The target is an SCP2 domain-containing protein from Hortaea werneckii. Its site is a methionine-rich helical patch, bordered by exposed loop backbone and several lysines.

Target sequence: MSLKEDAWPSSAGFDLIADALKDDAQKQDAIKKGGNIFAFTLKNDQGKEESWHIDLKETGTVGKGLAPQGKKPGVTLVLSDVEFAKLISGKANAQNMFMQGKLKIKGNMMAATKLGPILEKAQSKAKL

Starting minibinder, 89 residues: PSREEVPEDLREKQKMFEDALIENTYSYIKEILDASGDEELKRRLMRRFKRIVARFRAGELSFKETLREFEDILAEMERELGDPEEYLQ

Modelled complex:
Amino acid sequence: MSLKEDAWPSSAGFDLIADALKDDAQKQDAIKKGGNIFAFTLKNDQGKEESWHIDLKETGTVGKGLAPQGKKPGVTLVLSDVEFAKLISGKANAQNMFMQGKLKIKGNMMAATKLGPILEKAQSKAKL
Amino acid sequence: PSREEVPEDLREKQKMFEDALIENTYSYIKEILDASGDEELKRRLMRRFKRIVARFRAGELSFKETLREFEDILAEMERELGDPEEYLQ
Repeated sequence: MSLKEDAWPSSAGFDLIADALKDDAQKQDAIKKGGNIFAFTLKNDQGKEESWHIDLKETGTVGKGLAPQGKKPGVTLVLSDVEFAKLISGKANAQNMFMQGKLKIKGNMMAATKLGPILEKAQSKAKL
Repeated sequence: PSREEVPEDLREKQKMFEDALIENTYSYIKEILDASGDEELKRRLMRRFKRIVARFRAGELSFKETLREFEDILAEMERELGDPEEYLQ
């Protein structure tokens, strides 16, 4: 079942991440390295917001919303759809985006520092 | 003549990021430890956190080394308390 929403074109990246996590070895490695539930709230060009999450605390799954049912995200990244496209494609990183004012981080900011290596796995699989 | 690169602006933004992360991590740890009711753990970990920040401010630790020290504190909190997010709110 696709996680992509047409009004947020970069949300296709969540399908790429979900596909990468189908490999159990990659899933277990990502859980070990991530250790958190990462939420992403994307703002599109119409000013609407929508959220997706990557659960790298327990399940190794990707879904809509801030977290799986009954759970809370450890960290939420708030950025535009266009900026998320750059993040998922490897053309930008979260720390630089924060310093440029393009990314807001809510919750455990330490967890956000672990996101780069996780995204690199998805980027390599997508051959970006 | 123009000045060379604008290192002051980039350096100021880097310092802003470092300060924000330190403040966020302090608040995150303190809120969890306050809610846990474990006064001995709170005293030990808050003292350790403050010492790490002091060493960073003194130039004895790089920012990356500082983050590793913070990760050690968070790992101990998880070992002692389990799911830290259950103590938030």

All structures and binding outcomes here are computed predictions, not measurements.

At the start, binder helix 1 lies across target Q95, F98, M99 and G107 through M110, while helix 3 gathers around target M110. Each design is built on and compared with the reference, meaning the best design so far. Changes are always in the binder.

## Design 1: N24H and Y28E

Together, N24H and Y28E rank far worse than the start. In helix 1, N24 hydrogen bonds to the backbone of target G107 and M109, and Y28 rests against target N108. The variant cannot be placed reliably on the target. Disrupted backbone bonding is a plausible cause, but the two changes cannot be separated.

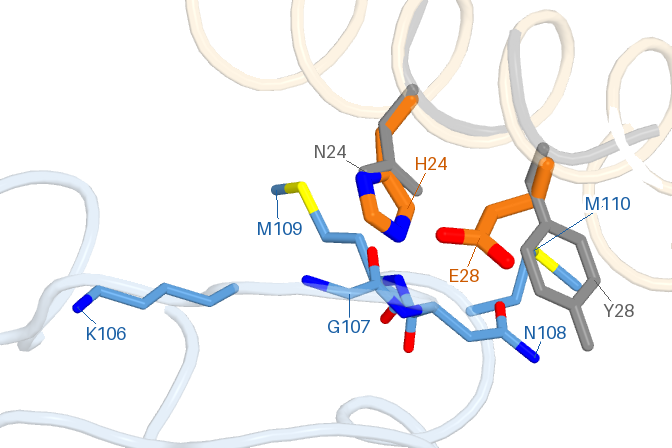
N24H and Y28E overlaid on the earlier pose near target G107, N108 and M109, with old side chains gray, new ones orange and target residues blue. Dashes in these pictures mark polar contacts in a single prediction; some don't hold up in repeat predictions, and the text doesn't count them.

## Design 2: P7R and Y26E

The design carrying P7R and Y26E outperforms the start in silico. Neither helix 1 position touches the target consistently before or after, so direct contacts do not explain the gain. Both changes carry forward in the new reference.

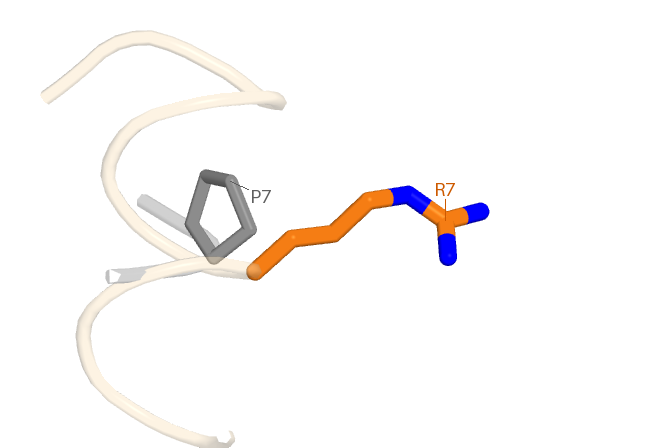
P7R, with the old binder laid onto the new pose and no target residue close enough to draw.

## Design 3: F17L and Y28K

Combining F17L with Y28K is predicted to be severely damaging. In the reference, F17 sits against target Q95, M99 and M109, and Y28 covers target G107 and N108. No dependable binding pose emerges for the variant. Losing both rings may strip too much packing surface from helix 1.

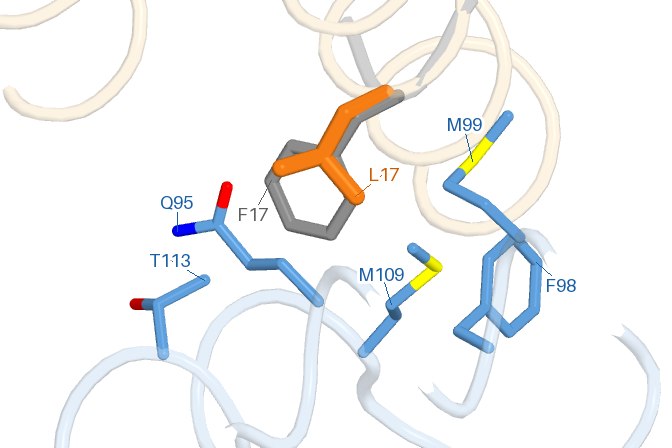
F17L overlaid on the earlier pose, among target Q95, F98, M99 and M109.

## Design 4: F17R and F70L

With F17R and F70L, the design is far inferior by the score. R17 keeps target M99 but loses Q95 and M109, while L70 in helix 3 gives up the contact F70 has with target M110. A charge probably suits this greasy patch poorly, though the shorter reach of leucine could also contribute.

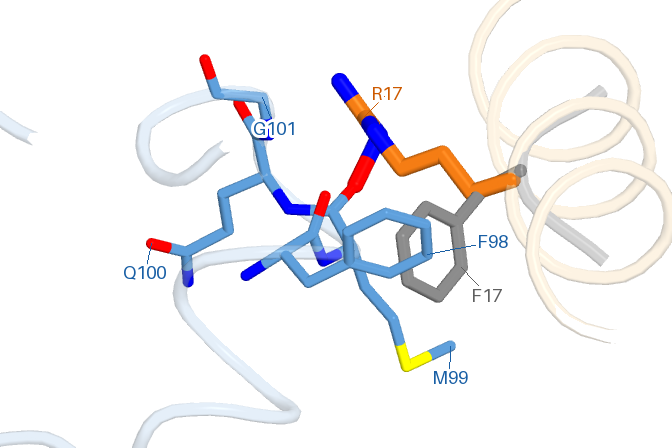
F17R near target F98, M99 and Q100, with the old binder laid onto the new pose.

## Design 5: A20Y

A20Y alone is predicted to impair binding sharply. The helix 1 alanine touches target F98. Tyrosine reaches both F98 and M109, but binder M16 loses its contact with target M99. The likely reading is that this spot has little spare room, so a large ring disturbs the packing nearby.

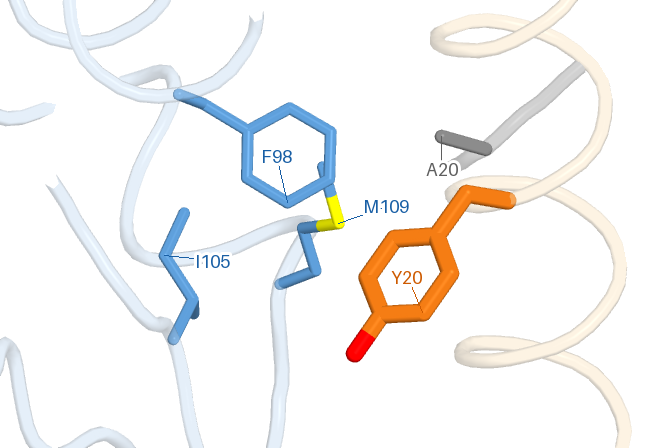
A20Y beside target F98, I105 and M109.

## Design 6: E26Y and F63L

Reverting position 26 with E26Y while adding F63L in helix 3 ranks far worse. Neither position has a stable target contact in either form, yet binder L74 comes away from target M110. An indirect effect on how the helices sit is possible, and either change could be responsible.

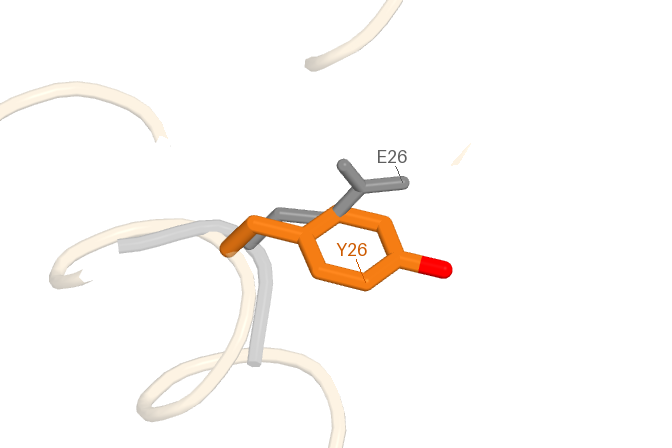
E26Y, with the old binder laid onto the new pose and no target residue within drawing range.

## Design 7: N24S

N24S underperforms the reference in silico. Serine still touches target M109 and hydrogen bonds to the G107 backbone, but the bond to the M109 backbone is gone. The longer asparagine amide can donate and accept through separate atoms, which probably lets it bridge both positions.

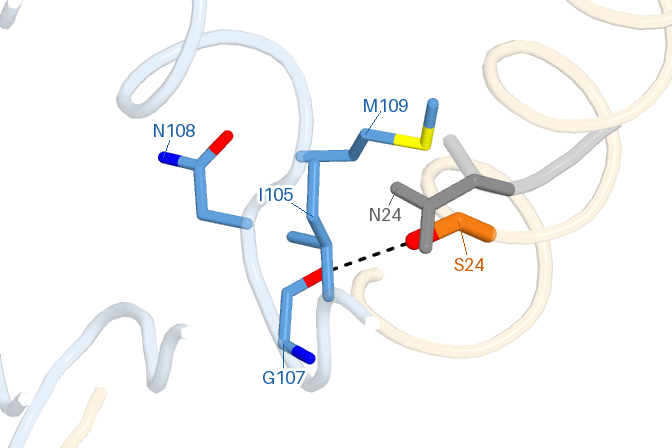
N24S next to target G107, N108 and M109.

## Design 8: A20W and L21V

The pairing of A20W and L21V is predicted to be highly damaging. In the reference, A20 meets target F98 and its neighbor L21 spans target M109 and M110. The variant's placement is too uncertain to read contacts from. Crowding at position 20 would echo A20Y, although valine may also fall short of the methionines.

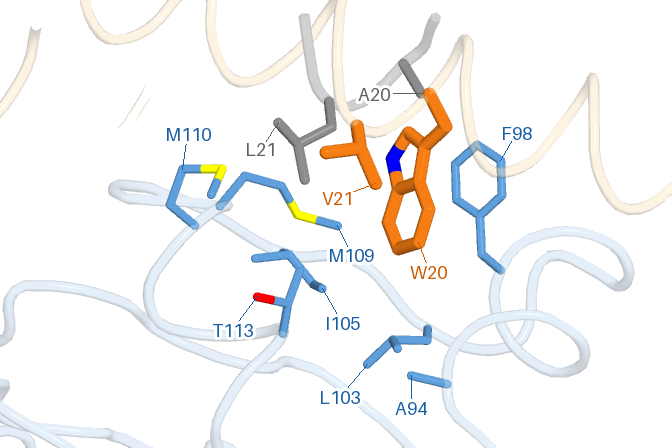
A20W and L21V with target F98, M109 and M110.

## Design 9: K13F and L88F

K13F with L88F is inferior by the score. In helix 1, K13 only grazes target M99, whereas F13 lies against N96 and M99. In the binder's tail, F88 meets target G107 in place of L88's backbone hydrogen bond to target K72, and binder L74 loses target M110. The added packing apparently does not repay those losses.

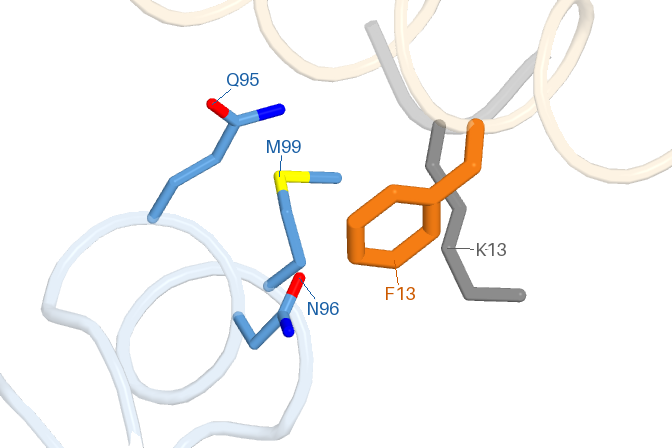
K13F near target Q95, N96 and M99.

## Design 10: K13L

K13L is predicted to be tolerated, ranking about level with the reference. Leucine makes fuller contact with target M99 than lysine does, yet extra hydrophobic contact here seems to be worth little. The change is not kept.

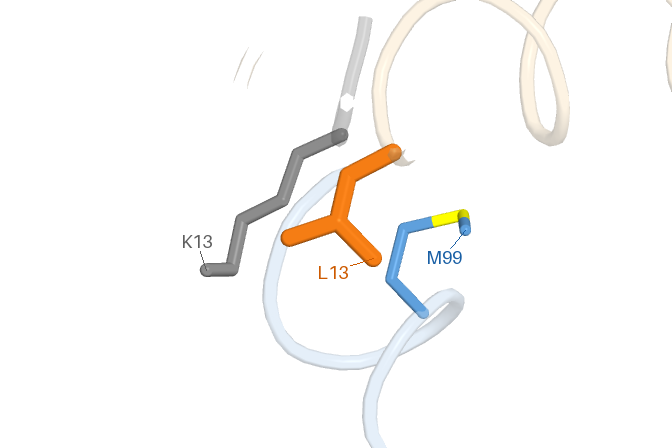
K13L beside target M99.

## Design 11: E71M and L88F

E71M plus L88F underperforms by a wide margin in silico. In helix 3, E71 forms a salt bridge with target K114, which methionine trades for contact with target M110. F88 merely brushes target K72, without the backbone bond. Either lost polar interaction could account for the drop.

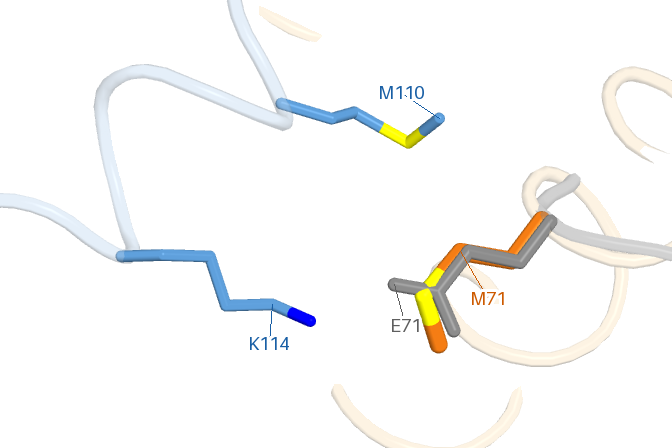
E71M with target M110 and K114.

## Design 12: E71Q and E86K

Introducing E71Q and E86K is predicted to impair binding greatly. Neutral Q71 touches target M110 but cannot form the K114 salt bridge. In the tail, K86 loses the glutamate's faint contact with target K72, and E85 leaves target G74. Making the binder more positive probably works against it near these lysines.

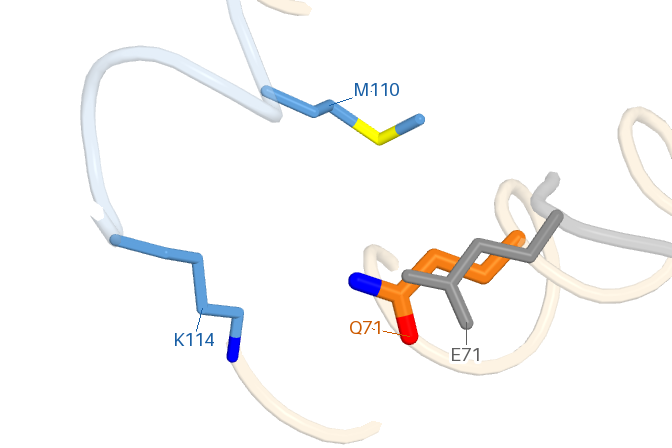
E71Q near target M110 and K114.

## Design 13: F70I and E71W

F70I with E71W ranks about the same as the reference and is not carried forward. Isoleucine retains the contact with target M110, while tryptophan replaces the salt bridge with packing against target M110 and K114. So the bridge is dispensable in this combination, perhaps because a broad ring along the lysine's carbon chain compensates.

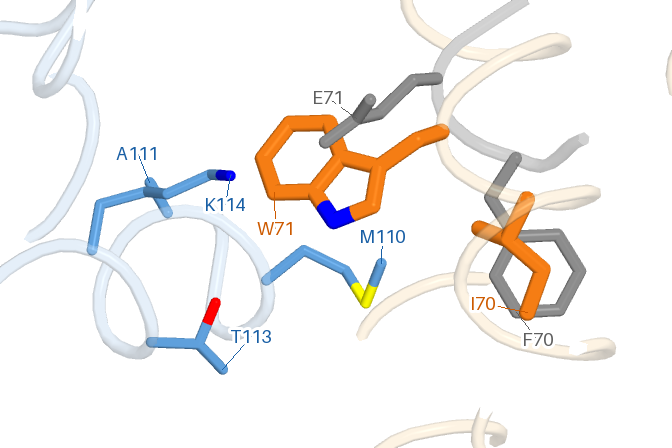
E71W and F70I around target M110, T113 and K114.

## Design 14: F70W

On its own, F70W ranks worse. Both rings contact target M110, so the contacts offer no clear explanation. Tryptophan may simply be too bulky for this part of helix 3.

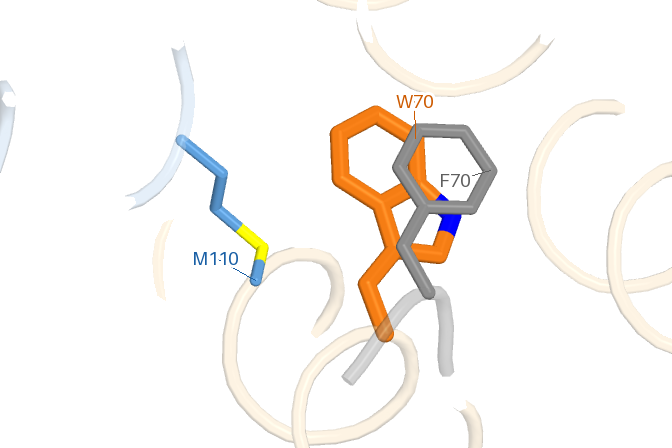
F70W against target M110.

## Design 15: M16R and E71K

M16R and E71K together are predicted to be damaging. In helix 1, arginine loses the methionine's contact with target M99. K71 puts a positive charge beside target K114 where the reference has a salt bridge, and binder L74 slips off target M110. Repulsion and lost packing are both reasonable suspects.

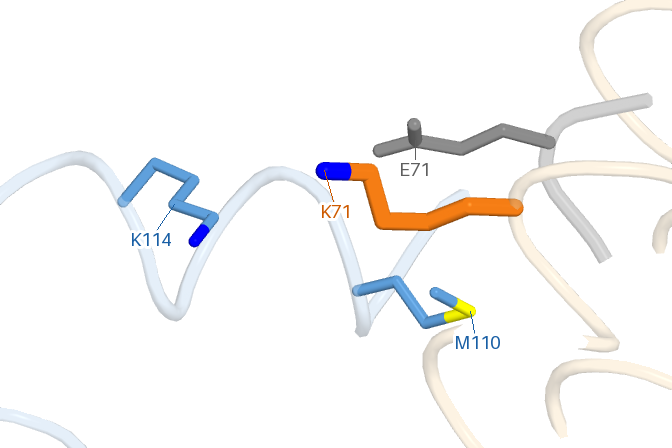
E71K beside target K114 and M110.

## Design 16: E85Q and E86F

The tail changes E85Q and E86F are neither superior nor inferior by the score, and are not kept. E85 pairs with target K57 and touches G74, while Q85 meets target K71 and bonds to the K72 backbone. F86 loses a marginal contact with K72. Binder E78 gains a salt bridge to target K57, which may offset the one lost.

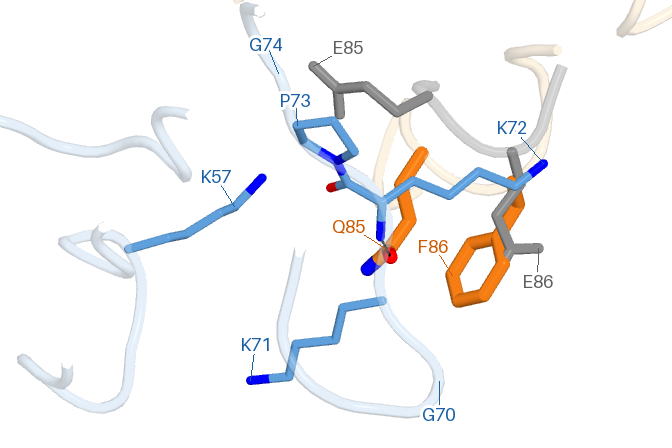
E85Q and E86F near target K57, K71, K72 and G74.

## Design 17: Y28F and E86D

Y28F with E86D is predicted to be tolerated, with no real gain, so the reference stands. Phenylalanine covers target G107 and N108 as tyrosine does, suggesting that the hydroxyl matters little. D86 drops the light touch on target K72, and binder D83 ends up near the like-charged target E58.

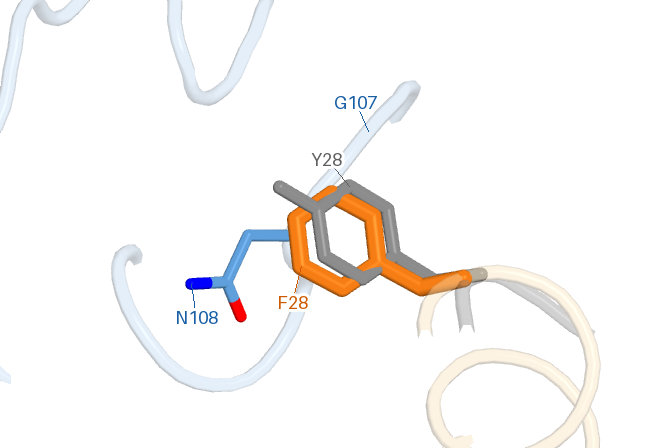
Y28F over target G107 and N108.

## Design 18: F17I and F70M

In silico, F17I with F70M performs on a par with the reference, and neither is adopted. I17 holds target Q95 and M99 but loses M109, and M70 maintains the contact with target M110. Neither position seems to need a ring, provided a suitably shaped hydrophobic side chain replaces it.

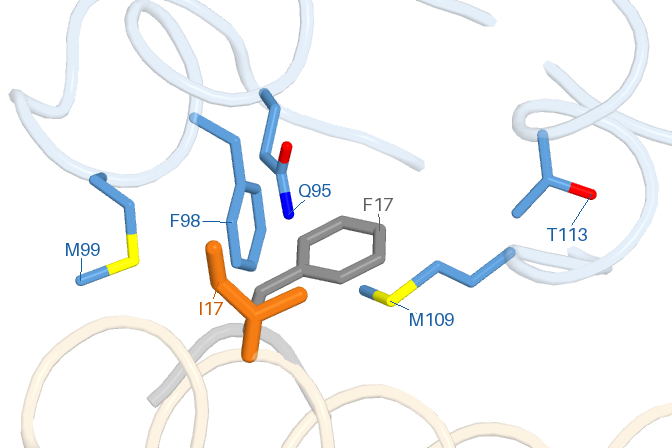
F17I among target Q95, F98, M99 and M109.

## Design 19: P84I

P84I is predicted to improve binding greatly and becomes the new reference. Neither proline nor isoleucine makes a lasting target contact at this tail position, so direct contacts leave the gain unexplained. Removing proline's backbone constraint might help the acidic neighbors D83 and E85 settle against target K57.

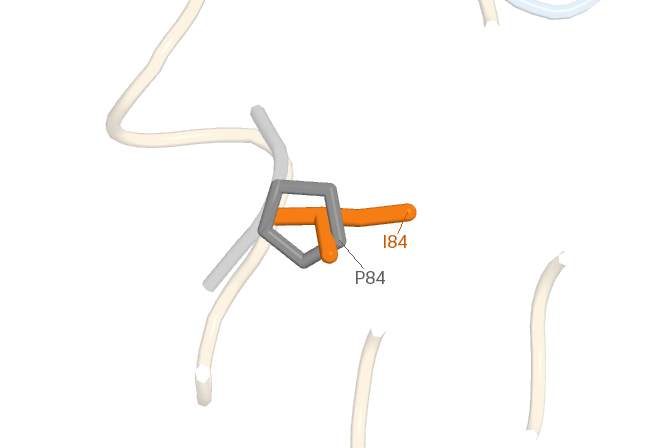
P84I, with no target residue near enough to be shown.

## The final design and what the target favors

The best design overall is design 19, which carries P7R, Y26E and P84I and ranks far better than the start, with a confidently predicted interface.

Final sequence: PSREEVREDLREKQKMFEDALIENTESYIKEILDASGDEELKRRLMRRFKRIVARFRAGELSFKETLREFEDILAEMERELGDIEEYLQ

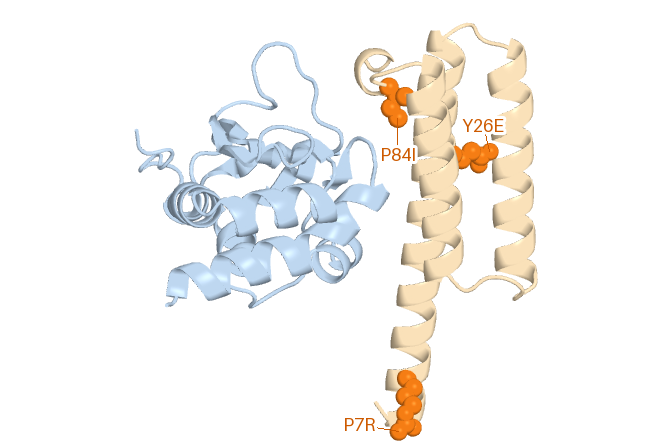
The whole final complex, with the target pale blue, the binder pale orange, and P7R, Y26E and P84I as orange spheres.

The predictions favor a hydrophobic face fitted to the target's methionines. Binder M16, F17, A20 and L21 cover target F98, M99 and M109, while binder L21, L67, F70 and L74 surround target M110. Position 20 appears to need a small side chain. Positions 17 and 70 accept some nonaromatic hydrophobic replacements, at least in the pairs tried.

Around that core, the predictions favor asparagine at binder position 24 to bond with the backbone of target G107 and M109, and probably an aromatic ring at 28. Acidic binder residues suit the rim: E71 faces target K114, and E78, D83 and E85 face target K57, although E71 and E85 are replaceable when other contacts form. In the tail, isoleucine is preferred over proline at 84, and both designs that replace L88 lose its backbone bond to target K72 and rank lower.

The predictions disfavor bulky rings at binder position 20, serine at 24 and tryptophan at 70. Less certainly, because the evidence comes from paired changes, they also disfavor positive charge on the hydrophobic face or opposite the target's lysines.